The target was a carrier domain-containing protein from Actinomycetes, possibly just one domain of it.

Target sequence: MTRSPEISQAIFEDVKAVVVVTLDIEDQADDLGPETGLYGNLPELDSLTVVKLIVALQKRFGIEIEIVGDTFDTLGRLAAFVESKVR

Starting design, an 86-residue minibinder: SPRLRRRAEVRKRFKKELRDFVEDMKREGDSEETVRLVQEFEDFLIDIIDSDGFNDFIDSAGTEEELDAKWKDLEREMLIEFRRQR

A model of the two together, with the target as the first chain:
Amino acid sequence: MTRSPEISQAIFEDVKAVVVVTLDIEDQADDLGPETGLYGNLPELDSLTVVKLIVALQKRFGIEIEIVGDTFDTLGRLAAFVESKVR
Amino acid sequence: SPRLRRRAEVRKRFKKELRDFVEDMKREGDSEETVRLVQEFEDFLIDIIDSDGFNDFIDSAGTEEELDAKWKDLEREMLIEFRRQR
């Protein structure tokens, strides 16, 4: 059974909210979408803040996060990773 | 010598920036778990900064702007390695 659109969107919005709070970029929130580049593309997300973000996501969703492949390439990729782990 | 002086000044600046980040986290009320993990990564970076090999890294950049850009890239690579070892 595939995930419902409401569950997938809810996870995306939760991940986005954690990112926005962790990086203190509420003023950019409306511009963030699944295609938004993250690590290496978003100036507010540097190596130290990535560590903070990982901890925040792990606590929020009860998961373990690895920096592998394209997980942190875009907000959509990060949300997909989180969704894959919560299920 | 000017080269030795620059190396010392770069190391001092980079370490101060790392320490300031953790102090800001504590001041902002970040959890003890979060502070500890960031501190562990910073300790990993400090070991690199204090290594003899870091001299060549510093010498490879002719301006402070070039050095800071190279350091940002190196920090990214080191985060990946840090997470692999943990």
């Amino acid at each position: 059974m595939t995930r419902s659109p409401e569950i997938s969107q809810a996870i995306f919005e939760d991940v986005k909210a954690v990112v926005v709070v962790t990086l203190d970029i509420e003023d950019q929130a409306d511009d963030l979408g699944p295609e938004t580049g993250l690590y290496g593309n978003l100036p507010e997300l540097d190596s130290l803040t990535v560590v903070k973000l990982i901890v925040a996501l792990q606590k929020r969703f009860g998961i373990e996060i690895e920096i592998v492949g394209d997980t942190f390439d875009t907000l959509g990729r990060l949300a997909a990773f989180v969704e894959s782990k919560v299920r | 010598s000017p080269r030795l002086r620059r190396r010392a000044e770069v190391r001092k600046r980079f370490k101060k920036e790392l320490r300031d980040f953790v102090e800001d986290m504590k001041r902002e009320g970040d959890s003890e778990e979060t502070v500890r993990l960031v501190q562990e990564f910073e300790d990993f970076l400090i070991d690199i900064i204090d290594s003899d090999g870091f001299n060549d890294f510093i010498d490879s950049a002719g301006t402070e702007e070039e050095l800071d850009a190279k350091w940002k890239d190196l920090e990214r690579e080191m985060l990946i390695e840090f997470r692999r070892q943990r």

Every structure and outcome here was predicted by computer, and none was confirmed by experiment.

The first change was E33W, in the binder's second helix, where the glutamate formed a salt bridge with the target's K59. So, the E33W variant versus its parent, the best design so far: the variant was predicted to bind more weakly. It could not be placed reliably on the target, but a bulky aromatic ring may have suited this polar spot poorly. The starting design remained the parent.

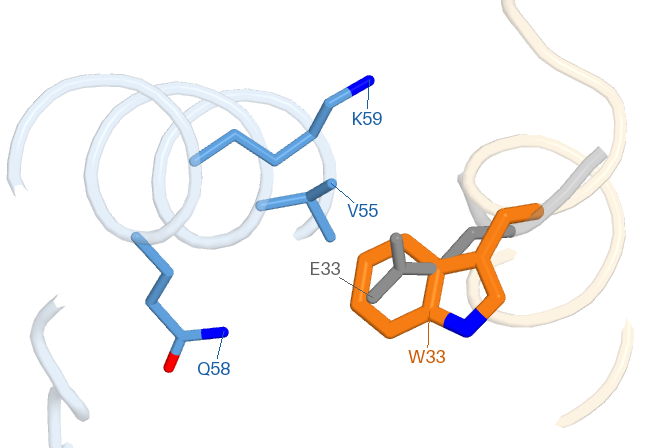
E33W with target residues V55, Q58 and K59, showing the old side chain in gray, the new one in orange and the target's residues in blue. Only one of the repeated predictions is pictured each time, with dashes for its possible hydrogen bonds; the discussion ignores those that don't recur across predictions.

F21G removed a ring from the binder's first helix that lay against the target's L48, T49 and K52. With F21G in place, predicted binding was weaker than for the parent, and the change was dropped. No dependable arrangement of the complex emerged. Glycine probably left a gap over L48, and its flexibility may also have loosened the helix.

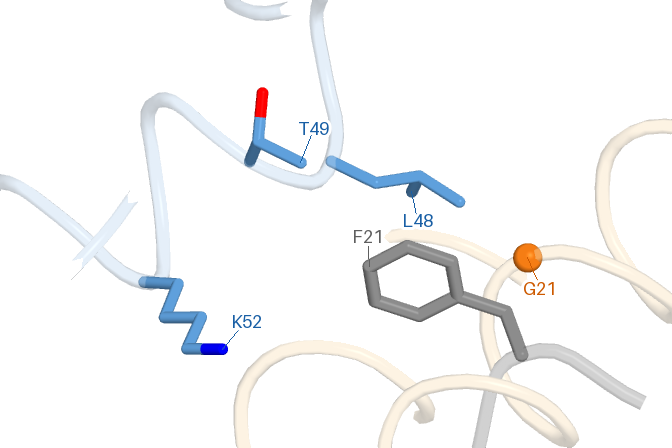
F21G with the target's L48, T49 and K52.

Back in the second helix, V38L lengthened a binder side chain that rested on the target's V51. Computed for V38L: weaker binding to the target, so valine stayed. The new contacts were uncertain. Since leucine is also hydrophobic, the likely trouble was its size or shape.

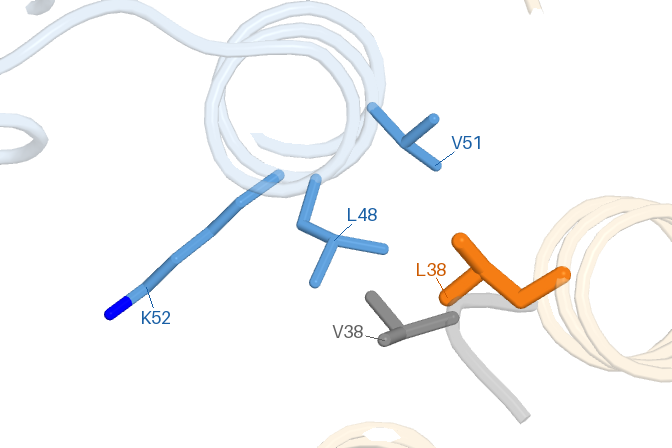
V38L beside L48, V51 and K52 of the target.

M25F put an aromatic ring in the binder's first helix, where methionine had leaned on the target's K52. So, M25F versus the parent: predicted binding was far weaker, and the change was set aside. There was no trustworthy structure to inspect. Methionine can bend along the hydrocarbon stem of a lysine, and a rigid ring perhaps could not follow it.

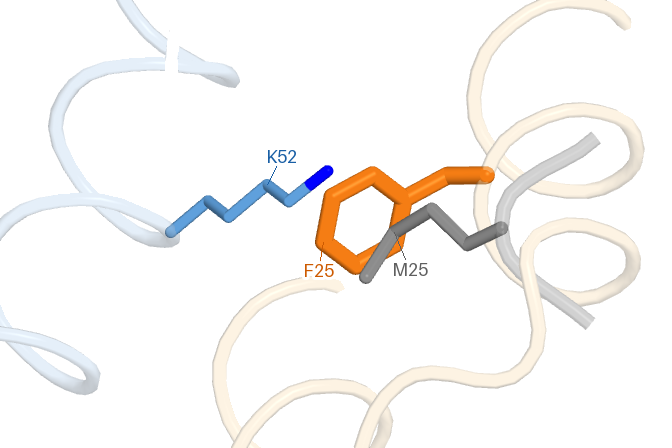
M25F and the target's K52.

V38W replaced the binder's valine against target V51 with the largest side chain available. With tryptophan in place, modelled binding was far weaker than for the parent, which was retained. The variant found no convincing position on the target. The loss exceeded that with leucine, as one would expect if space here was limited.

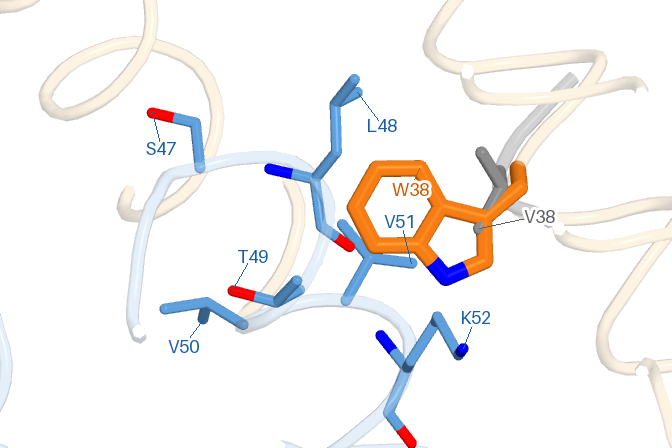
The V38W variant laid onto the parent's pose, with target residues S47, L48, T49, V50, V51 and K52.

V38D gave the same binder position, facing target V51, a negative charge with little difference in size. Computed for V38D: far weaker binding, and again no reliable complex. Burying a carboxylate against a hydrophobic surface strips away its water with nothing in return, which probably explained the loss. Valine stayed, apparently suited by being both compact and nonpolar.

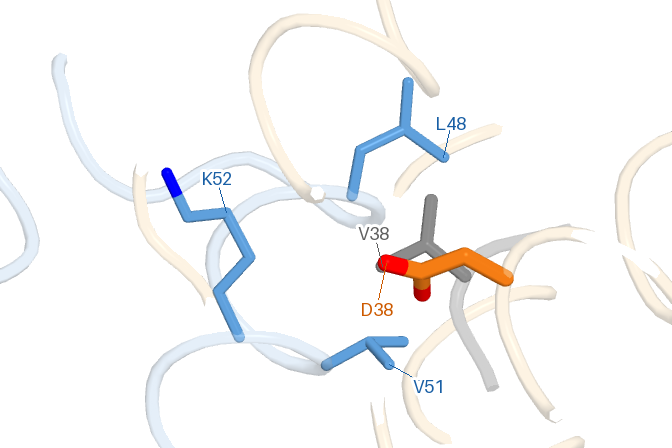
The V38D variant overlaid on the parent's pose, with target residues L48, V51 and K52.

In the loop between the binder's first and second helices, D30A removed a carboxylate that made a salt bridge with the target's K52. Set against the parent, this variant was predicted to bind far more weakly, and it went no further. Its placement was unresolved, but alanine cannot pair with a lysine. The aspartate may have anchored the charged tip of K52 while other binder residues covered its stem.

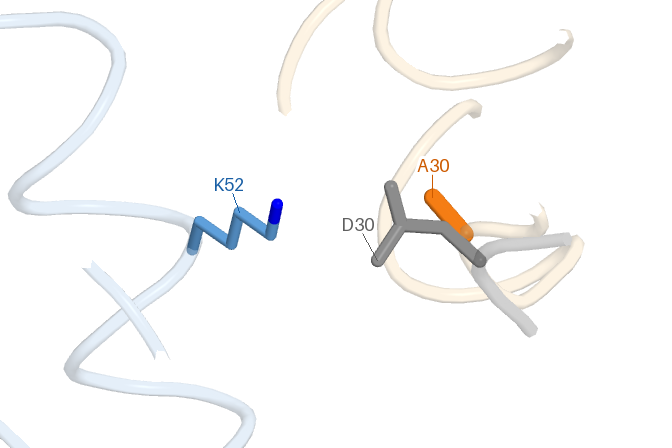
D30A next to target residue K52.

R83Y took us to the binder's fourth helix. The arginine there lay against the target's I54 and I67 and gave a hydrogen bond to the backbone of its I65. With R83Y in place, predicted binding was far stronger than for the parent, and this variant became the new parent.

The tyrosine kept the contacts with both isoleucines and gave up the hydrogen bond. Elsewhere, the binder's E75 traded a backbone hydrogen bond to target S47 for another hydrogen bond to that serine, and the binder's F21 lost touch with target T49. Plausibly, an uncharged ring covered the hydrophobic isoleucines better than arginine did.

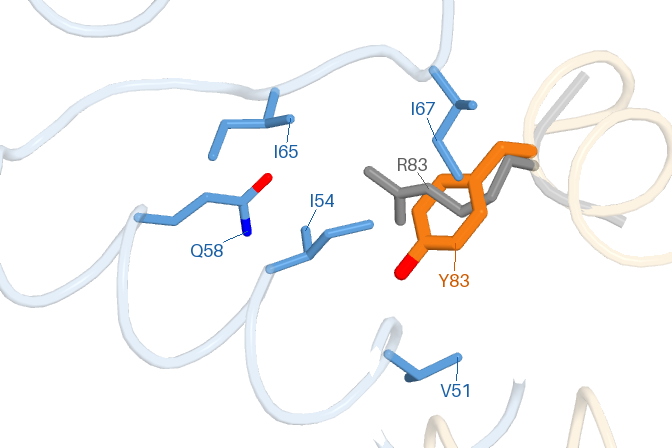
R83Y among the target's V51, I54, Q58, I65 and I67.

On that background, F41L shrank a residue in the binder's second helix that touched the target's S47, L48 and V51. Computed for F41L: far weaker binding to the target, so phenylalanine was kept. The prediction gave no clear binding arrangement. Hydrophobicity alone seemed insufficient, and the breadth of the ring may have been needed to span this patch.

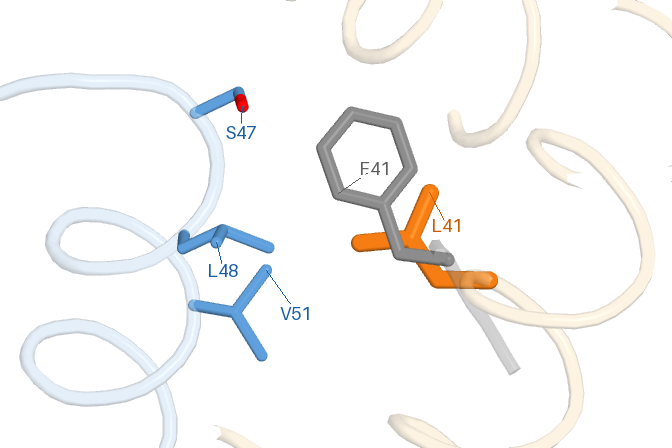
F41L with S47, L48 and V51 of the target.

R76Y replaced another arginine in the binder's fourth helix. This one rested on the target's Y39, hydrogen-bonded to that residue's backbone and formed a salt bridge with target D73. So, the R76Y variant versus the parent: it was predicted to bind more tightly, and R76Y was carried forward alongside R83Y.

The tyrosine sat against the target's Y39 and F72, without the arginine's polar links. The binder's K72 gained a backbone hydrogen bond to target Y39, its F21 regained target T49, and its V38 reached target L48, while its L79 lost contact with target Y39 and S47. Joining a cluster of aromatic rings probably helped, though these wider adjustments may have contributed.

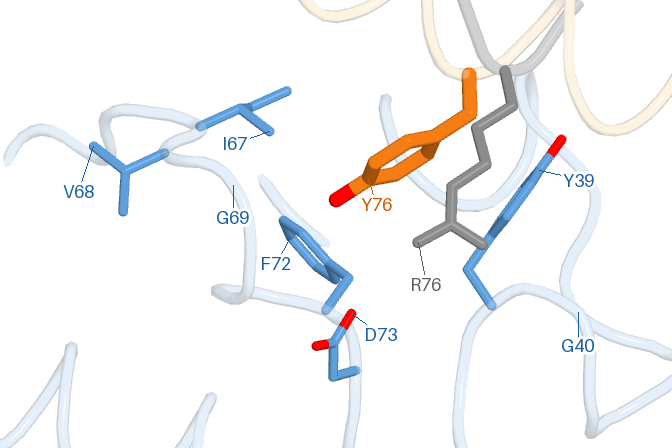
R76Y with nearby target residues, including Y39, F72 and D73.

S31D added a negative charge to the binder's loop, where the serine by now only grazed the target's K59. With S31D in place, computed binding was about the same as for the parent, and the change was not adopted. The aspartate did form a salt bridge with K59, and the binder's T34 picked up a contact with target V55. Charge pairs near solvent often gain little over their interactions with water, which may have been the case here.

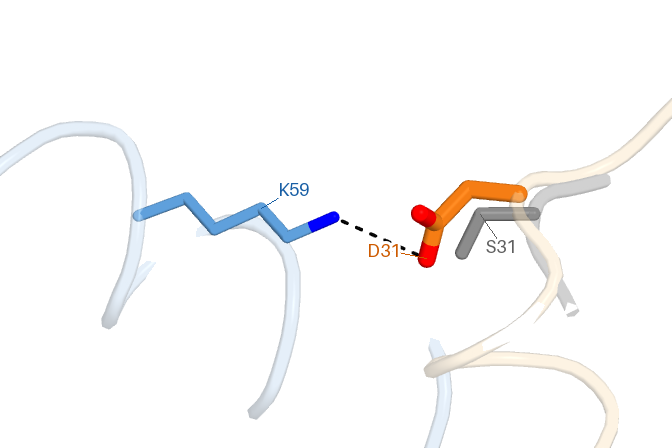
S31D beside the target's K59.

L79Y brought a tyrosine into the binder's fourth helix where leucine nestled against the target's V50 and I67. Computed for L79Y: far weaker binding, which left the parent unchanged. The variant could not be positioned with any certainty. A long, flat side chain with a polar tip was probably a poor match for the space that leucine filled, even though tyrosine had suited positions on either side.

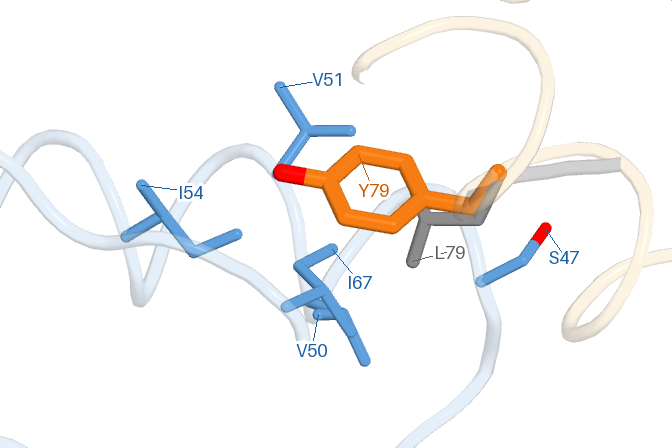
The L79Y variant laid onto the parent's pose, with target residues S47, V50, V51, I54 and I67.

E42A trimmed a glutamate in the binder's second helix that had no consistent contact with the target. Compared with the parent, the variant was predicted to bind more tightly, and it became the parent, now carrying E42A, R76Y and R83Y. The alanine merely brushed the target's L48, so contacts did not explain the gain. It may have steadied the helix, or removed an unhelpful charge from the border of a hydrophobic patch.

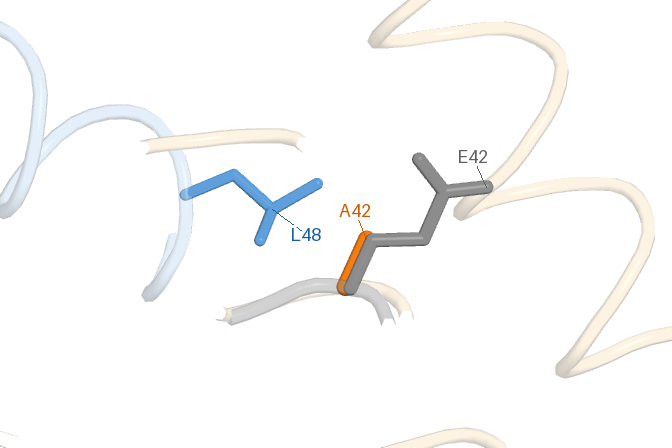
E42A and target residue L48.

F21Q put a polar side chain in place of the binder's ring over target L48, T49 and K52. With glutamine there, predicted binding was about the same as for the parent, so phenylalanine stayed. Of those partners, the glutamine kept only L48. The binder's M25 now reached L48 too and its D30 settled against K52, while its K72 lost a hydrogen bond to the backbone of target L45. Taken with the glycine result on an earlier parent, this suggested that position 21 needed a helix-friendly side chain able to reach L48, but not necessarily a ring.

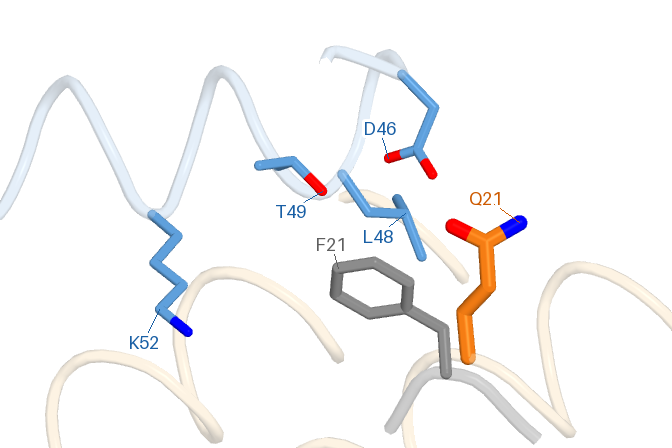
F21Q with the target's D46, L48, T49 and K52.

E33P placed proline near the start of the binder's second helix, replacing the glutamate paired with target K59. Computed for E33P: essentially unaltered binding, and the parent stood. Proline made no lasting contact with the target, and the binder's T34 came away from target K52. The salt bridge thus looked dispensable, pointing to bulk as tryptophan's earlier problem. Proline is often tolerated in the first turn of a helix.

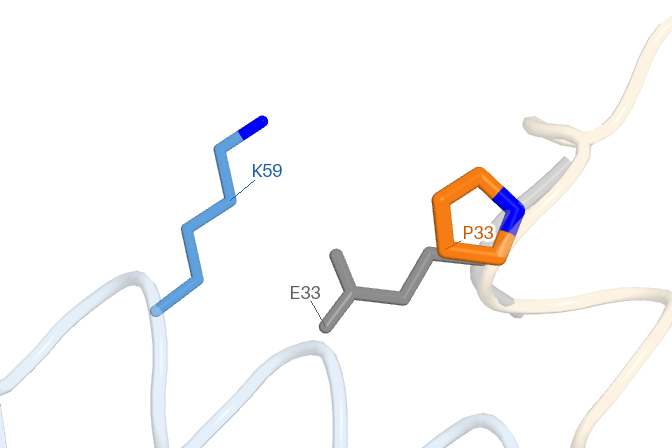
E33P near K59 of the target.

A42S added a hydroxyl to the binder's alanine at the fringe of target L48. So, A42S versus the parent: the two were predicted to bind about equally, and alanine was retained. Serine touched L48 just as lightly. Because serine favors helices less than alanine does, the earlier gain may have owed more to losing glutamate than to stiffening the helix.

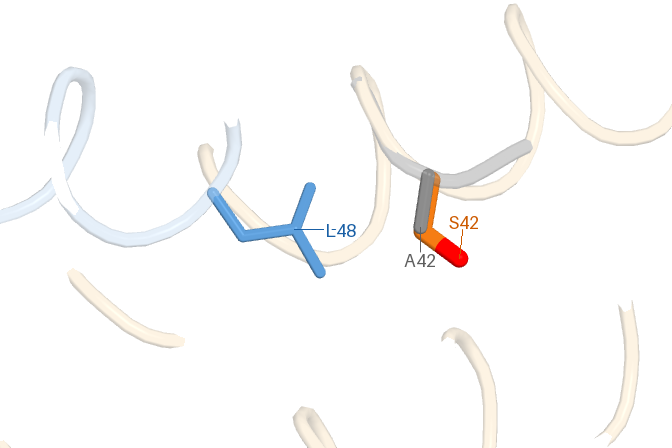
A42S alongside the target's L48.

E33D kept the negative charge but shortened the binder side chain that bridged to target K59. With E33D in place, modelled binding was about the same as for the parent, and glutamate remained. The aspartate had no persistent partner on the target, and the binder's T34 again lost contact with target K52. As with proline, giving up the bridge appeared to cost little.

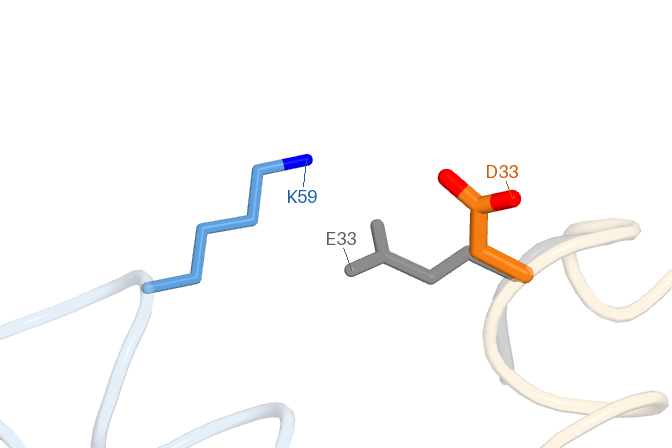
E33D with target residue K59.

L79A cut back the binder's leucine against target V50 and I67 to a methyl group. Computed for L79A: far weaker binding to the target, so leucine was kept. Alanine no longer reached V50 and only skimmed I67, probably leaving a hollow in the interface. With tyrosine also disfavored, this site seemed to call for a hydrophobic side chain of intermediate size.

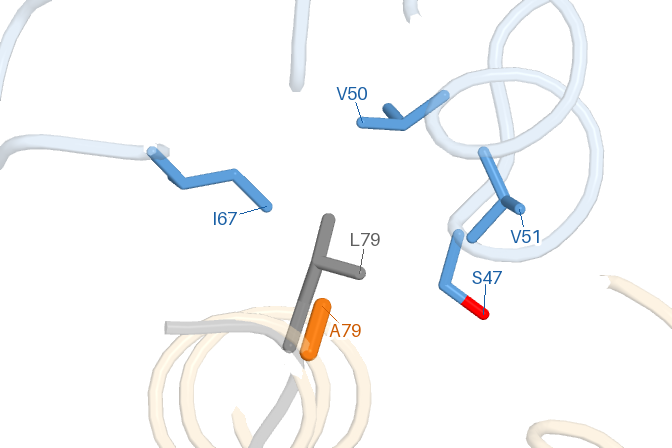
L79A with S47, V50, V51 and I67 of the target.

The best design overall carried E42A, R76Y and R83Y. It had a confidently modelled interface and was predicted to bind far more tightly than the starting design.

Final sequence: SPRLRRRAEVRKRFKKELRDFVEDMKREGDSEETVRLVQEFADFLIDIIDSDGFNDFIDSAGTEEELDAKWKDLEYEMLIEFYRQR

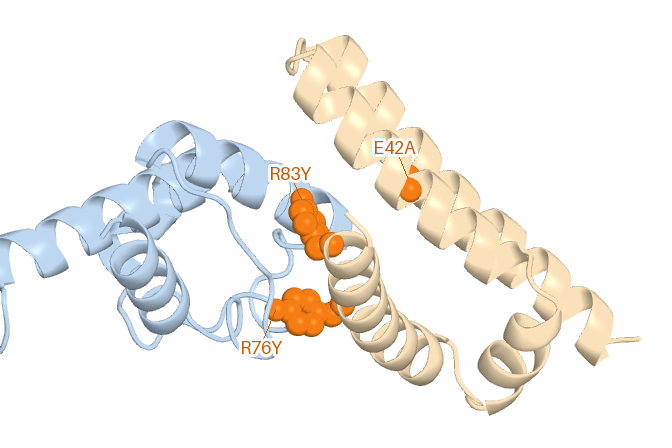
The whole final complex, with the target in pale blue, the binder in pale orange and the side chains changed by E42A, R76Y and R83Y as orange spheres.

So what did this target want from a binder? The predictions favored closely fitted hydrophobic cover over its L48, V50, V51, I54 and I67. On the binder, that meant a compact valine at 38, a broad phenylalanine at 41 and a medium-sized leucine at 79. They preferred tyrosine to arginine at 83, against the target's isoleucines, and at 76, against its Y39 and F72. Around the target's K52, they favored an aspartate at binder position 30 and a flexible methionine at 25.

Other binder positions allowed more freedom. Position 42 did best with a small, uncharged residue, position 21 accepted phenylalanine or glutamine, and salt bridges from 31 or 33 to the target's K59 made little predicted difference. The things to avoid, by these predictions, were large rings at 25, 33 and 79, extra bulk or a negative charge at 38, glycine at 21, smaller side chains at 41 and 79, and the loss of the acid at 30.